Peptide deformylase is the bacterial enzyme that removes the formyl group from the start of newly made proteins. The site in question here is built mostly from loops, with a few helical residues and a little strand alongside.

The target sequence: MAIKEIVTHPSAYLRKKSAPVKKRYLGVQECQDFIDDMIDTMIKHDGIGLAAPQVAKNLNIIVALDGKNPLVFINPKLYRFSWGKVEVEEGCLSIPGVWGKVNRHRAVSVVALDRKGKRIRMRAKGMLAVILQHEVDHINGVLFIDKAKNIQEPLKM

The starting design, a helical minibinder of 94 residues: SPELNALLDEVLEEAVAIANEDEQNQIRYYMATAKQMLYDIRYFKERGSPDAPNAQQLFLNKAREFRDYIKSLGDSELGDYTYEVLMEAYDEVR

A model of the two together, with the target as the first chain:
């Protein structure tokens, strides 16, 4: 188990568009170890989602908690965004102490590979839908502060 | 600590049990937000940052909002217990 250091804004890792993961790389032990490290890092920091850029790897890998169950999405793509949106107060492990309100779609569909390379196709609603939109933004170099209103941050700057 | 994490999980399960689907989503959001705000406090404390008091206040406000939300669902004792467990977690990081 290796806890990775969380990269913080304004690091270049957070703004670089991440690269797709080749399916054969999923068979490499180093990739599987990295995925485990991402999950462990997210859980250690009490996070509910993490994208690979946040741990200095510009790869299309995100992890998200669905309840207690950590899900892994390789090369995720979102589609079929619901008409309805919800305003949520978001924070980010890479931008400590900063919180803001973001409008997210209530539901989205995702297509991806799981860590074994098996195709995932699912409809995400509620918290998971919000997490997926947040984490997919990360792999595209987008931070929640780009979209947020009413940003709350520490007094000292 | 694993013990406090287990208590927080228990509280979450008890709160969602009294709630409809929309209320369950709000409860899960409150818990996730509170946990992330505890991370913010730990982050600033470990670095000796002067930002820790503001991060503490954000958490305290959120913990009270969460307590009051659970009470509004009809279980004041669970609301108070949830707050107590959150404050134990807060004492560990402040």
């Amino acid at each position: 188990m290796a806890i990775k250091e969380i990269v913080t804004h304004p690091s270049a890792y957070l703004r670089k568009k991440s690269a797709p993961v080749k399916k054969r790389y999923l068979g490499v032990q180093e990739c599987q170890d990295f995925i485990d490290d991402m999950i462990d890092t997210m859980i250690k920091h009490d996070g509910i989602g993490l994208a690979a850029p946040q741990v200095a790897k510009n790869l299309n890998i995100i992890v998200a908690l669905d309840g207690k169950n950590p899900l892994v999405f390789i090369n995720p793509k979102l589609y079929r965004f619901s008409w309805g949106k919800v305003e949520v107060e978001e924070g980010c492990l890479s931008i400590p102490g900063v919180w803001g309100k973001v409008n997210r779609h209530r539901a989205v569909s995702v297509v991806a590979l799981d860590r074994k390379g098996k195709r995932i196709r699912m409809r995400a609603k509620g918290m998971l839908a919000v997490i997926l939109q947040h984490e997919v933004d990360h792999i595209n170099g987008v931070l929640f502060i780009d979209k947020a209103k009413n940003i709350q941050e520490p007094l000292k700057m | 600590s694993p013990e406090l994490n287990a208590l927080l999980d228990e509280v979450l399960e008890e709160a969602v049990a009294i709630a409809n689907e929309d209320e369950q989503n709000q409860i899960r959001y409150y818990m996730a937000t509170a946990k992330q705000m505890l991370y913010d406090i730990r982050y600033f404390k470990e670095r000796g940052s002067p930002d820790a008091p503001n991060a503490q206040q954000l958490f305290l406000n959120k913990a009270r909002e969460f307590r009051d939300y659970i009470k509004s669902l009809g279980d004041s004792e669970l609301g108070d217990y949830t707050y107590e467990v959150l404050m134990e977690a807060y004492d560990e990081v402040r």

Nothing here was made or tested in a lab, so all structures and binding effects are predictions. Each variant was built on the running best and compared with it. Mutated residues always belong to the binder, and their contact partners to the target.

The first variant combined D9Q, Y29V and Y39I. Asp9 had rested against the target's Lys68, and Tyr39 against His45 and Leu93. Tyr29 had touched Val88 and Met127 and hydrogen-bonded to the backbone of Glu89. Owing to these mutations, the modelled complex weakened sharply, with no reliable placement for the binder. Two smaller, β-branched side chains may have cost both surface coverage and helix stability.

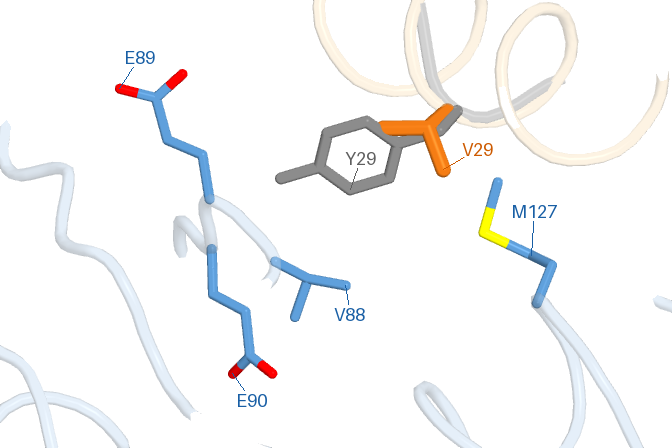
Y29V overlaid on the earlier pose near target Val88, Glu89 and Met127, with the old side chain gray, the new one orange and target residues blue. These views use one predicted model apiece and draw its polar contacts as dashes; some don't hold up in repeat predictions, and the text doesn't count them.

Next came Y29M alone, replacing the same tyrosine in helix 2. Bearing this substitution, the binder was predicted to bind more strongly, and it became the running best. Met29 kept only the Met127 contact, so the tyrosine's hydrogen bond was dispensable. A flexible, unbranched hydrophobic chain may simply fit better here.

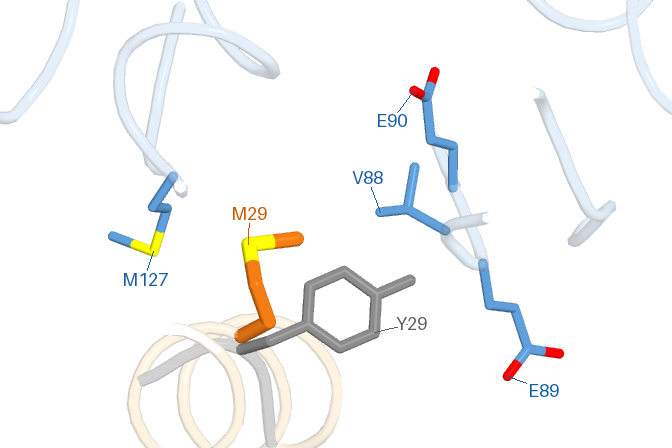
Y29M with target Val88, Glu89 and Met127.

D9W, M37F, F44S and D51V were tried together. Asp9 had formed a salt bridge with Lys68, Met37 had lain against Trp99, Phe44 had covered Pro96, Gly97 and Pro154, and Asp51 had also met Pro154. The predicted grip loosened drastically, leaving no trustworthy pose. Losing a charge pair and an aromatic cover could each have contributed.

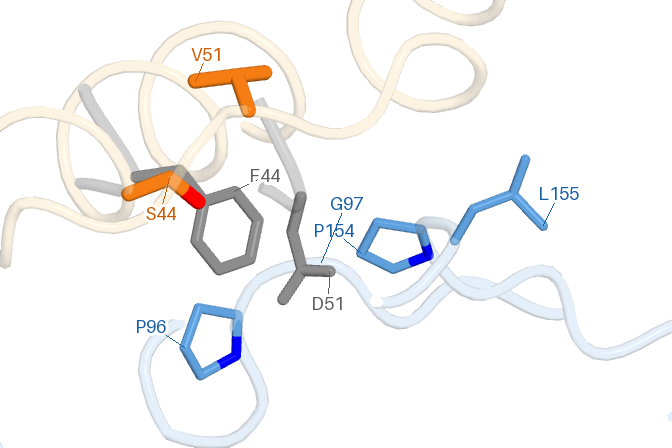
F44S and D51V with target Pro96, Gly97, Pro154 and Leu155.

Another variant carried N25D, T33V and I70V. Asn25 had grazed Gly126 and Met127, Thr33 had touched Trp99, and Ile70 had no steady partner. The computed complex strengthened, and all three mutations were carried forward. Asp25 settled against both its neighbours and hydrogen-bonded to the Met127 backbone, while Val33 offered Trp99 a methyl in place of a hydroxyl. Either could have helped, though neither was isolated. Val70 stayed out of contact.

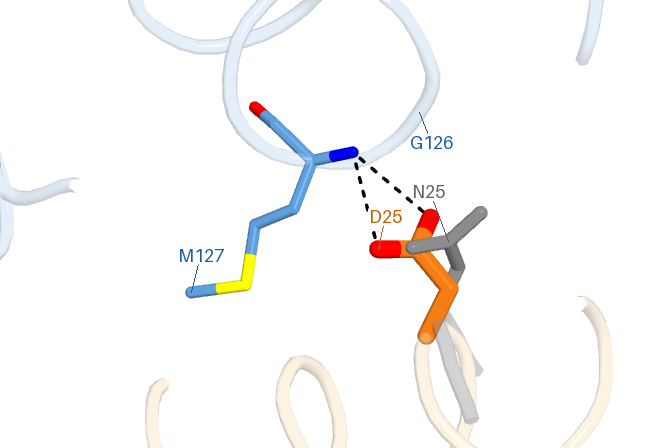
N25D with target Gly126 and Met127.

R28Q, D40E and D51S followed. Arg28 had brushed Met127, and Asp51 had met Pro154. Asp40 had nestled against Pro96 and Gly97, hydrogen-bonding to the Gly97 backbone and to Trp99. With these substitutions, the binder was expected to bind far less strongly. Yet Glu40 kept both hydrogen bonds, shifting its packing from Gly97 to Trp99, and the other two contacts persisted. The longer acid may have fitted awkwardly, but the contacts offer little explanation.

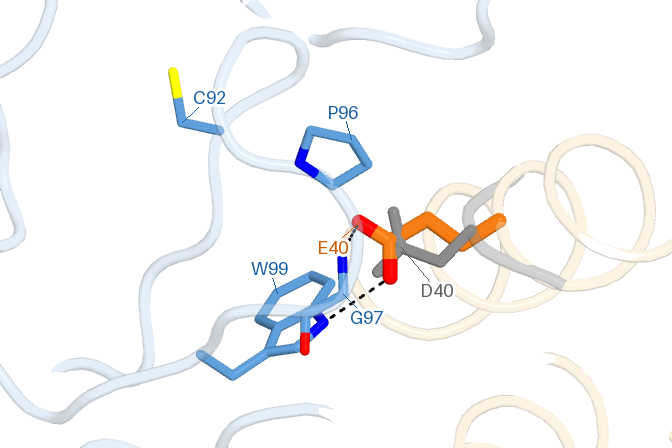
D40E with target Pro96, Gly97 and Trp99.

Q36E, Y39K and R42K then altered the middle of helix 2. Gln36 had lain against Leu93 and Trp99, Tyr39 against His45 and Leu93, and Arg42 lightly against Asp46. The modelled grip slackened severely, and the binder's position became uncertain. Two new charges beside the nonpolar Leu93 are a plausible cause, since shielding charges from water is costly.

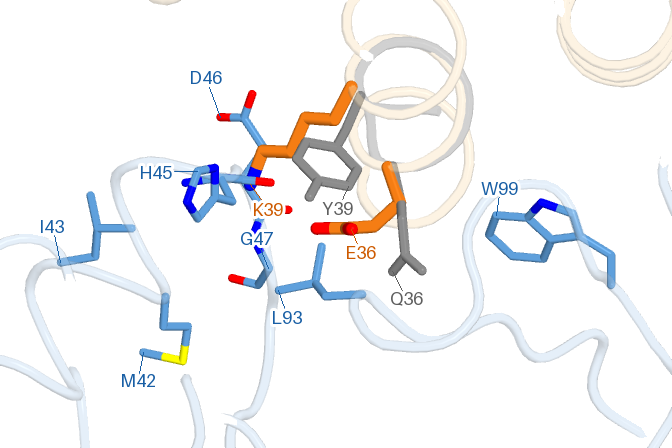
Q36E and Y39K overlaid on the earlier pose near target His45, Asp46, Leu93 and Trp99.

The next combination was D25E, R28L, Y39H and F44M. Asp25 had been bonded to the backbone of Met127, which Arg28 only skimmed, while Tyr39 and Phe44 had covered the Leu93 and Pro96 patches. Together, the mutations greatly weakened the predicted complex. Leu28 gained packing against Met127, and His39 kept the tyrosine's partners. However, Glu25 retained only its hydrogen bond and Met44 lost Gly97, so a less snug fit may have outweighed the gain.

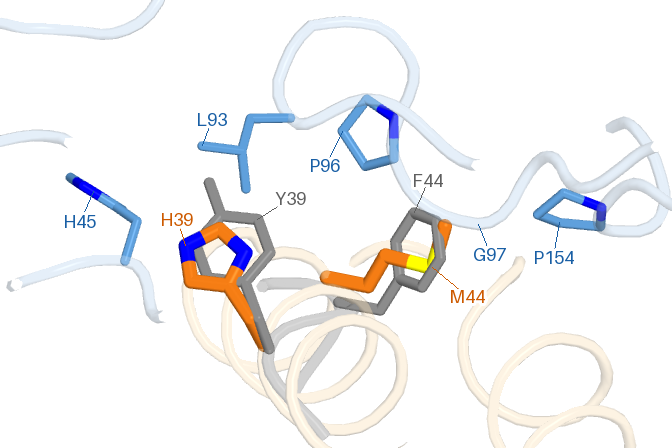
F44M and Y39H with target His45, Leu93, Pro96, Gly97 and Pro154.

M37F, D40W and D51G changed the residues that had faced Trp99, the Pro96–Gly97 loop and Pro154, respectively. This binder was computed to bind much less strongly. Phe37 still met Trp99, and Trp40 touched Leu93, Pro96 and Trp99, but the aspartate's hydrogen bonds were gone. Gly51 made only glancing contact. Although the binder's Leu58 now reached Trp99, its Val33 and Gln36 lost their partners, suggesting that the added bulk had levered helix 2 away.

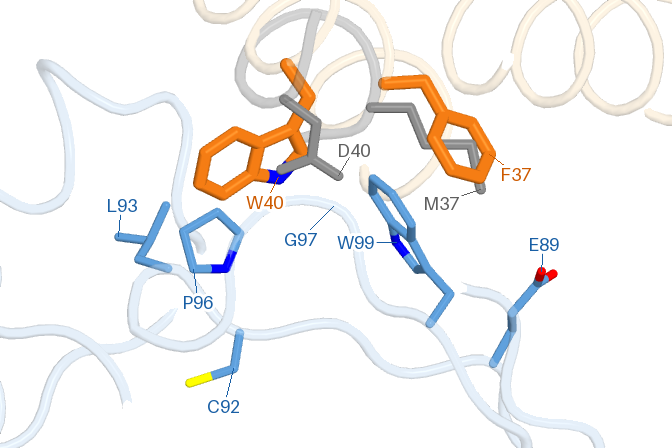
D40W and M37F with target Leu93, Pro96, Gly97 and Trp99.

A32P replaced a small helix 2 residue that had sat against Ile48. The predicted grip loosened. Pro32 still touched Ile48, and the binder's Gln36 even picked up Cys92, so lost contacts were not the explanation. Proline lacks the backbone NH that a helix relies on, and it probably strained this one.

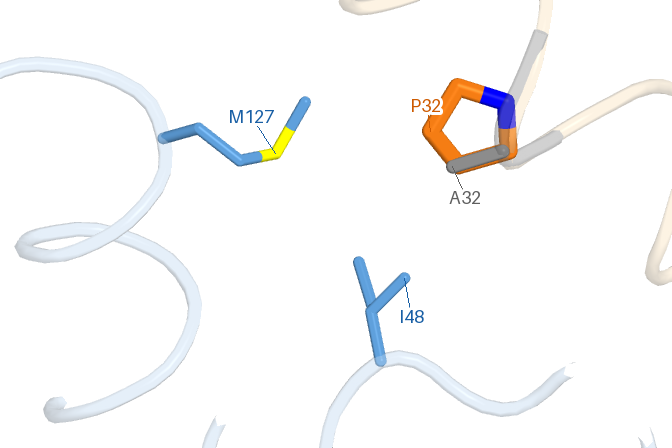
A32P with target Ile48 and Met127.

L58M changed a helix 3 residue that had leaned on Gln152. The modelled complex remained about as strong as before, and the mutation was not kept. Met58 also reached Glu153, and the binder's Lys35 met Asp46, but these extra contacts apparently added little.

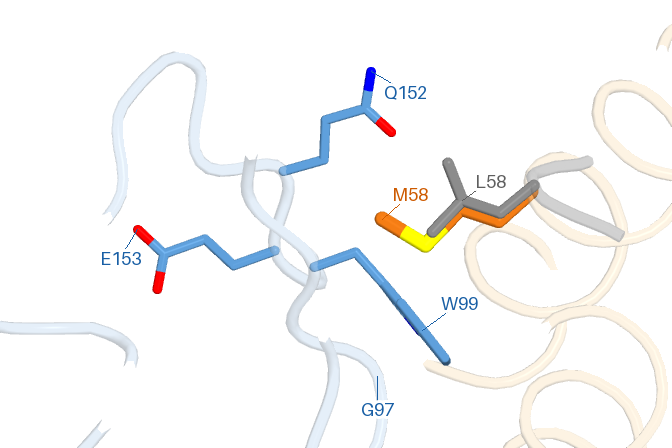
L58M with target Trp99, Gln152 and Glu153.

D25E, V33L and D40E lengthened three side chains that had touched Gly126 and Met127, Trp99, and the Pro96–Gly97 loop, respectively. Bearing them, the binder was predicted to bind far more weakly, with no dependable pose. Each adds just one carbon, hinting that this face has little spare room.

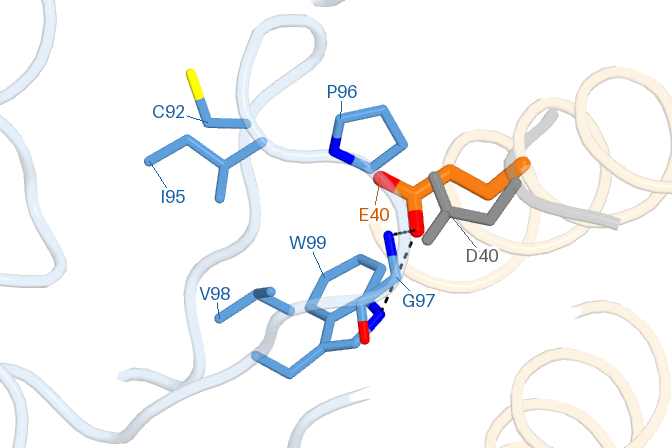
D40E with target Pro96, Gly97 and Trp99.

N5D, E14R and I18K were then combined with L58M. Of the old residues, only Leu58 had a steady partner, Gln152. The computed grip tightened, making this the running best with all four mutations. Met58 now touched Trp99 as well as Gln152, while the other three stayed out of contact. Because L58M alone had been neutral, the distant mutations probably mattered, perhaps through the binder's fold or charge distribution.

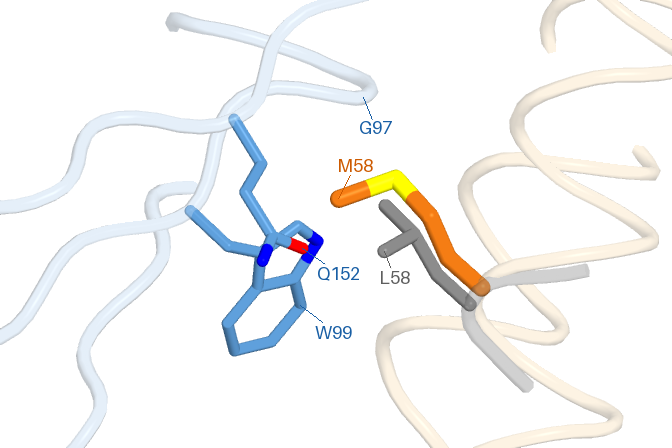
L58M with target Gly97, Trp99 and Gln152.

D22E altered a helix 2 residue with no lasting target contact. The complex was predicted to hold about as before, and the running best stood. Glu22 found no partner either, as might be expected for a conservative swap off the interface.

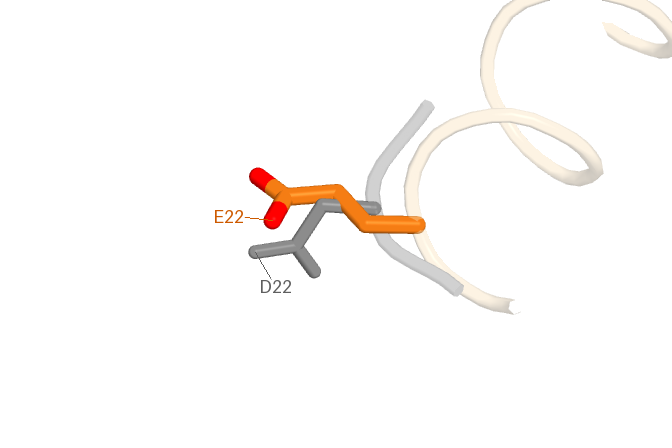
D22E, with no target residue close enough to be drawn.

D25K, D40E, F44L and M58Q came next. Asp25 had by now only grazed Gly126 and Met127, Asp40 had been bonded to Gly97 and Trp99, Phe44 had covered Gly97 and both prolines, and Met58 had touched Trp99 and Gln152. Predicted binding fell steeply, and no convincing pose emerged. Disturbing both positions 40 and 44 may have unseated the target's Pro96–Gly97 loop, although the effects cannot be separated.

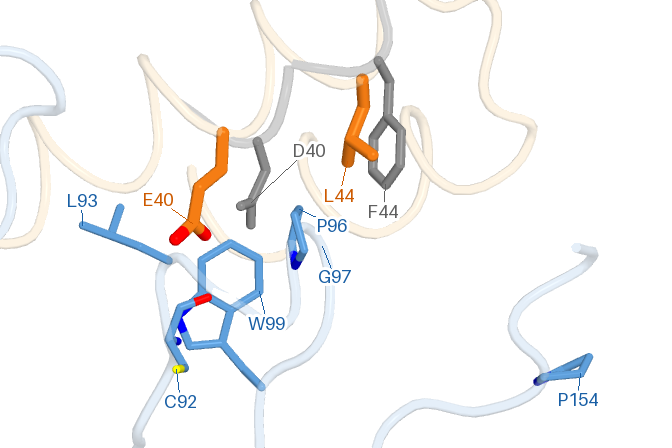
D40E and F44L with target Pro96, Gly97, Trp99 and Pro154.

K35D, Q36L, F44I and M58F were also tried together. Lys35 had brushed Asp46, Gln36 had spanned Leu93 and Trp99, and Phe44 and Met58 had made the contacts just described. The modelled grip loosened greatly, and the binder could not be placed with confidence. Asp35 may have repelled the target's Asp46, and isoleucine lacks the flat ring that stacks well against prolines.

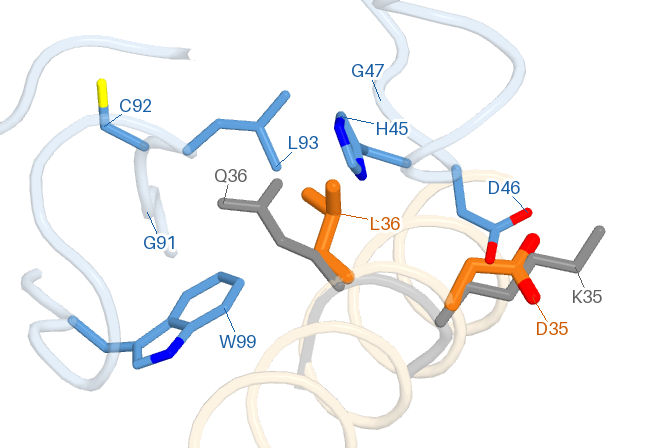
Q36L and K35D overlaid on the earlier pose near target Asp46, Leu93 and Trp99.

The overall best carried N5D, E14R, I18K, N25D, Y29M, T33V, L58M and I70V. It was predicted to bind far better than the starting design, with a confidently modelled interface.

Its sequence: SPELDALLDEVLERAVAKANEDEQDQIRMYMAVAKQMLYDIRYFKERGSPDAPNAQQMFLNKAREFRDYVKSLGDSELGDYTYEVLMEAYDEVR

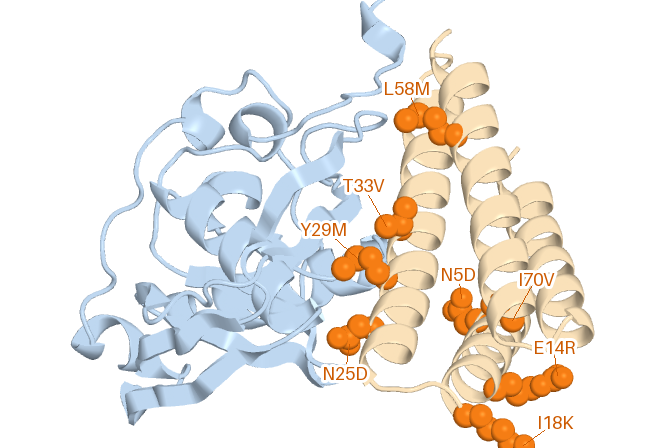
The whole final complex, with the target pale blue, the binder pale orange and side chains that differ from the start as orange spheres.

The predictions favor an unbroken helix 2 fitted closely around the target's Leu93, Pro96, Gly97 and Trp99. On the binder, that means a short acid, Asp40, to hydrogen-bond with target Gly97 and Trp99, and aromatic rings at 39, 43 and 44 to cover Leu93 and the prolines. Binder Val33, Met37 and Met58, with the neutral Gln36, surround the target's Trp99. A small Ala32 suits target Ile48, and a flexible Met29 suits target Met127. Around this core, binder Asp51 and Asn54 meet target Pro154, while binder Asp9, Arg42 and Lys62 form salt bridges with target Lys68, Asp46 and Glu89, respectively.

The predictions argue against proline within helix 2. They also discourage larger side chains at 37 and 40, new charges beside the target's Leu93, and replacing Tyr39 or Phe44, though those warnings rest on combined mutations and are less certain.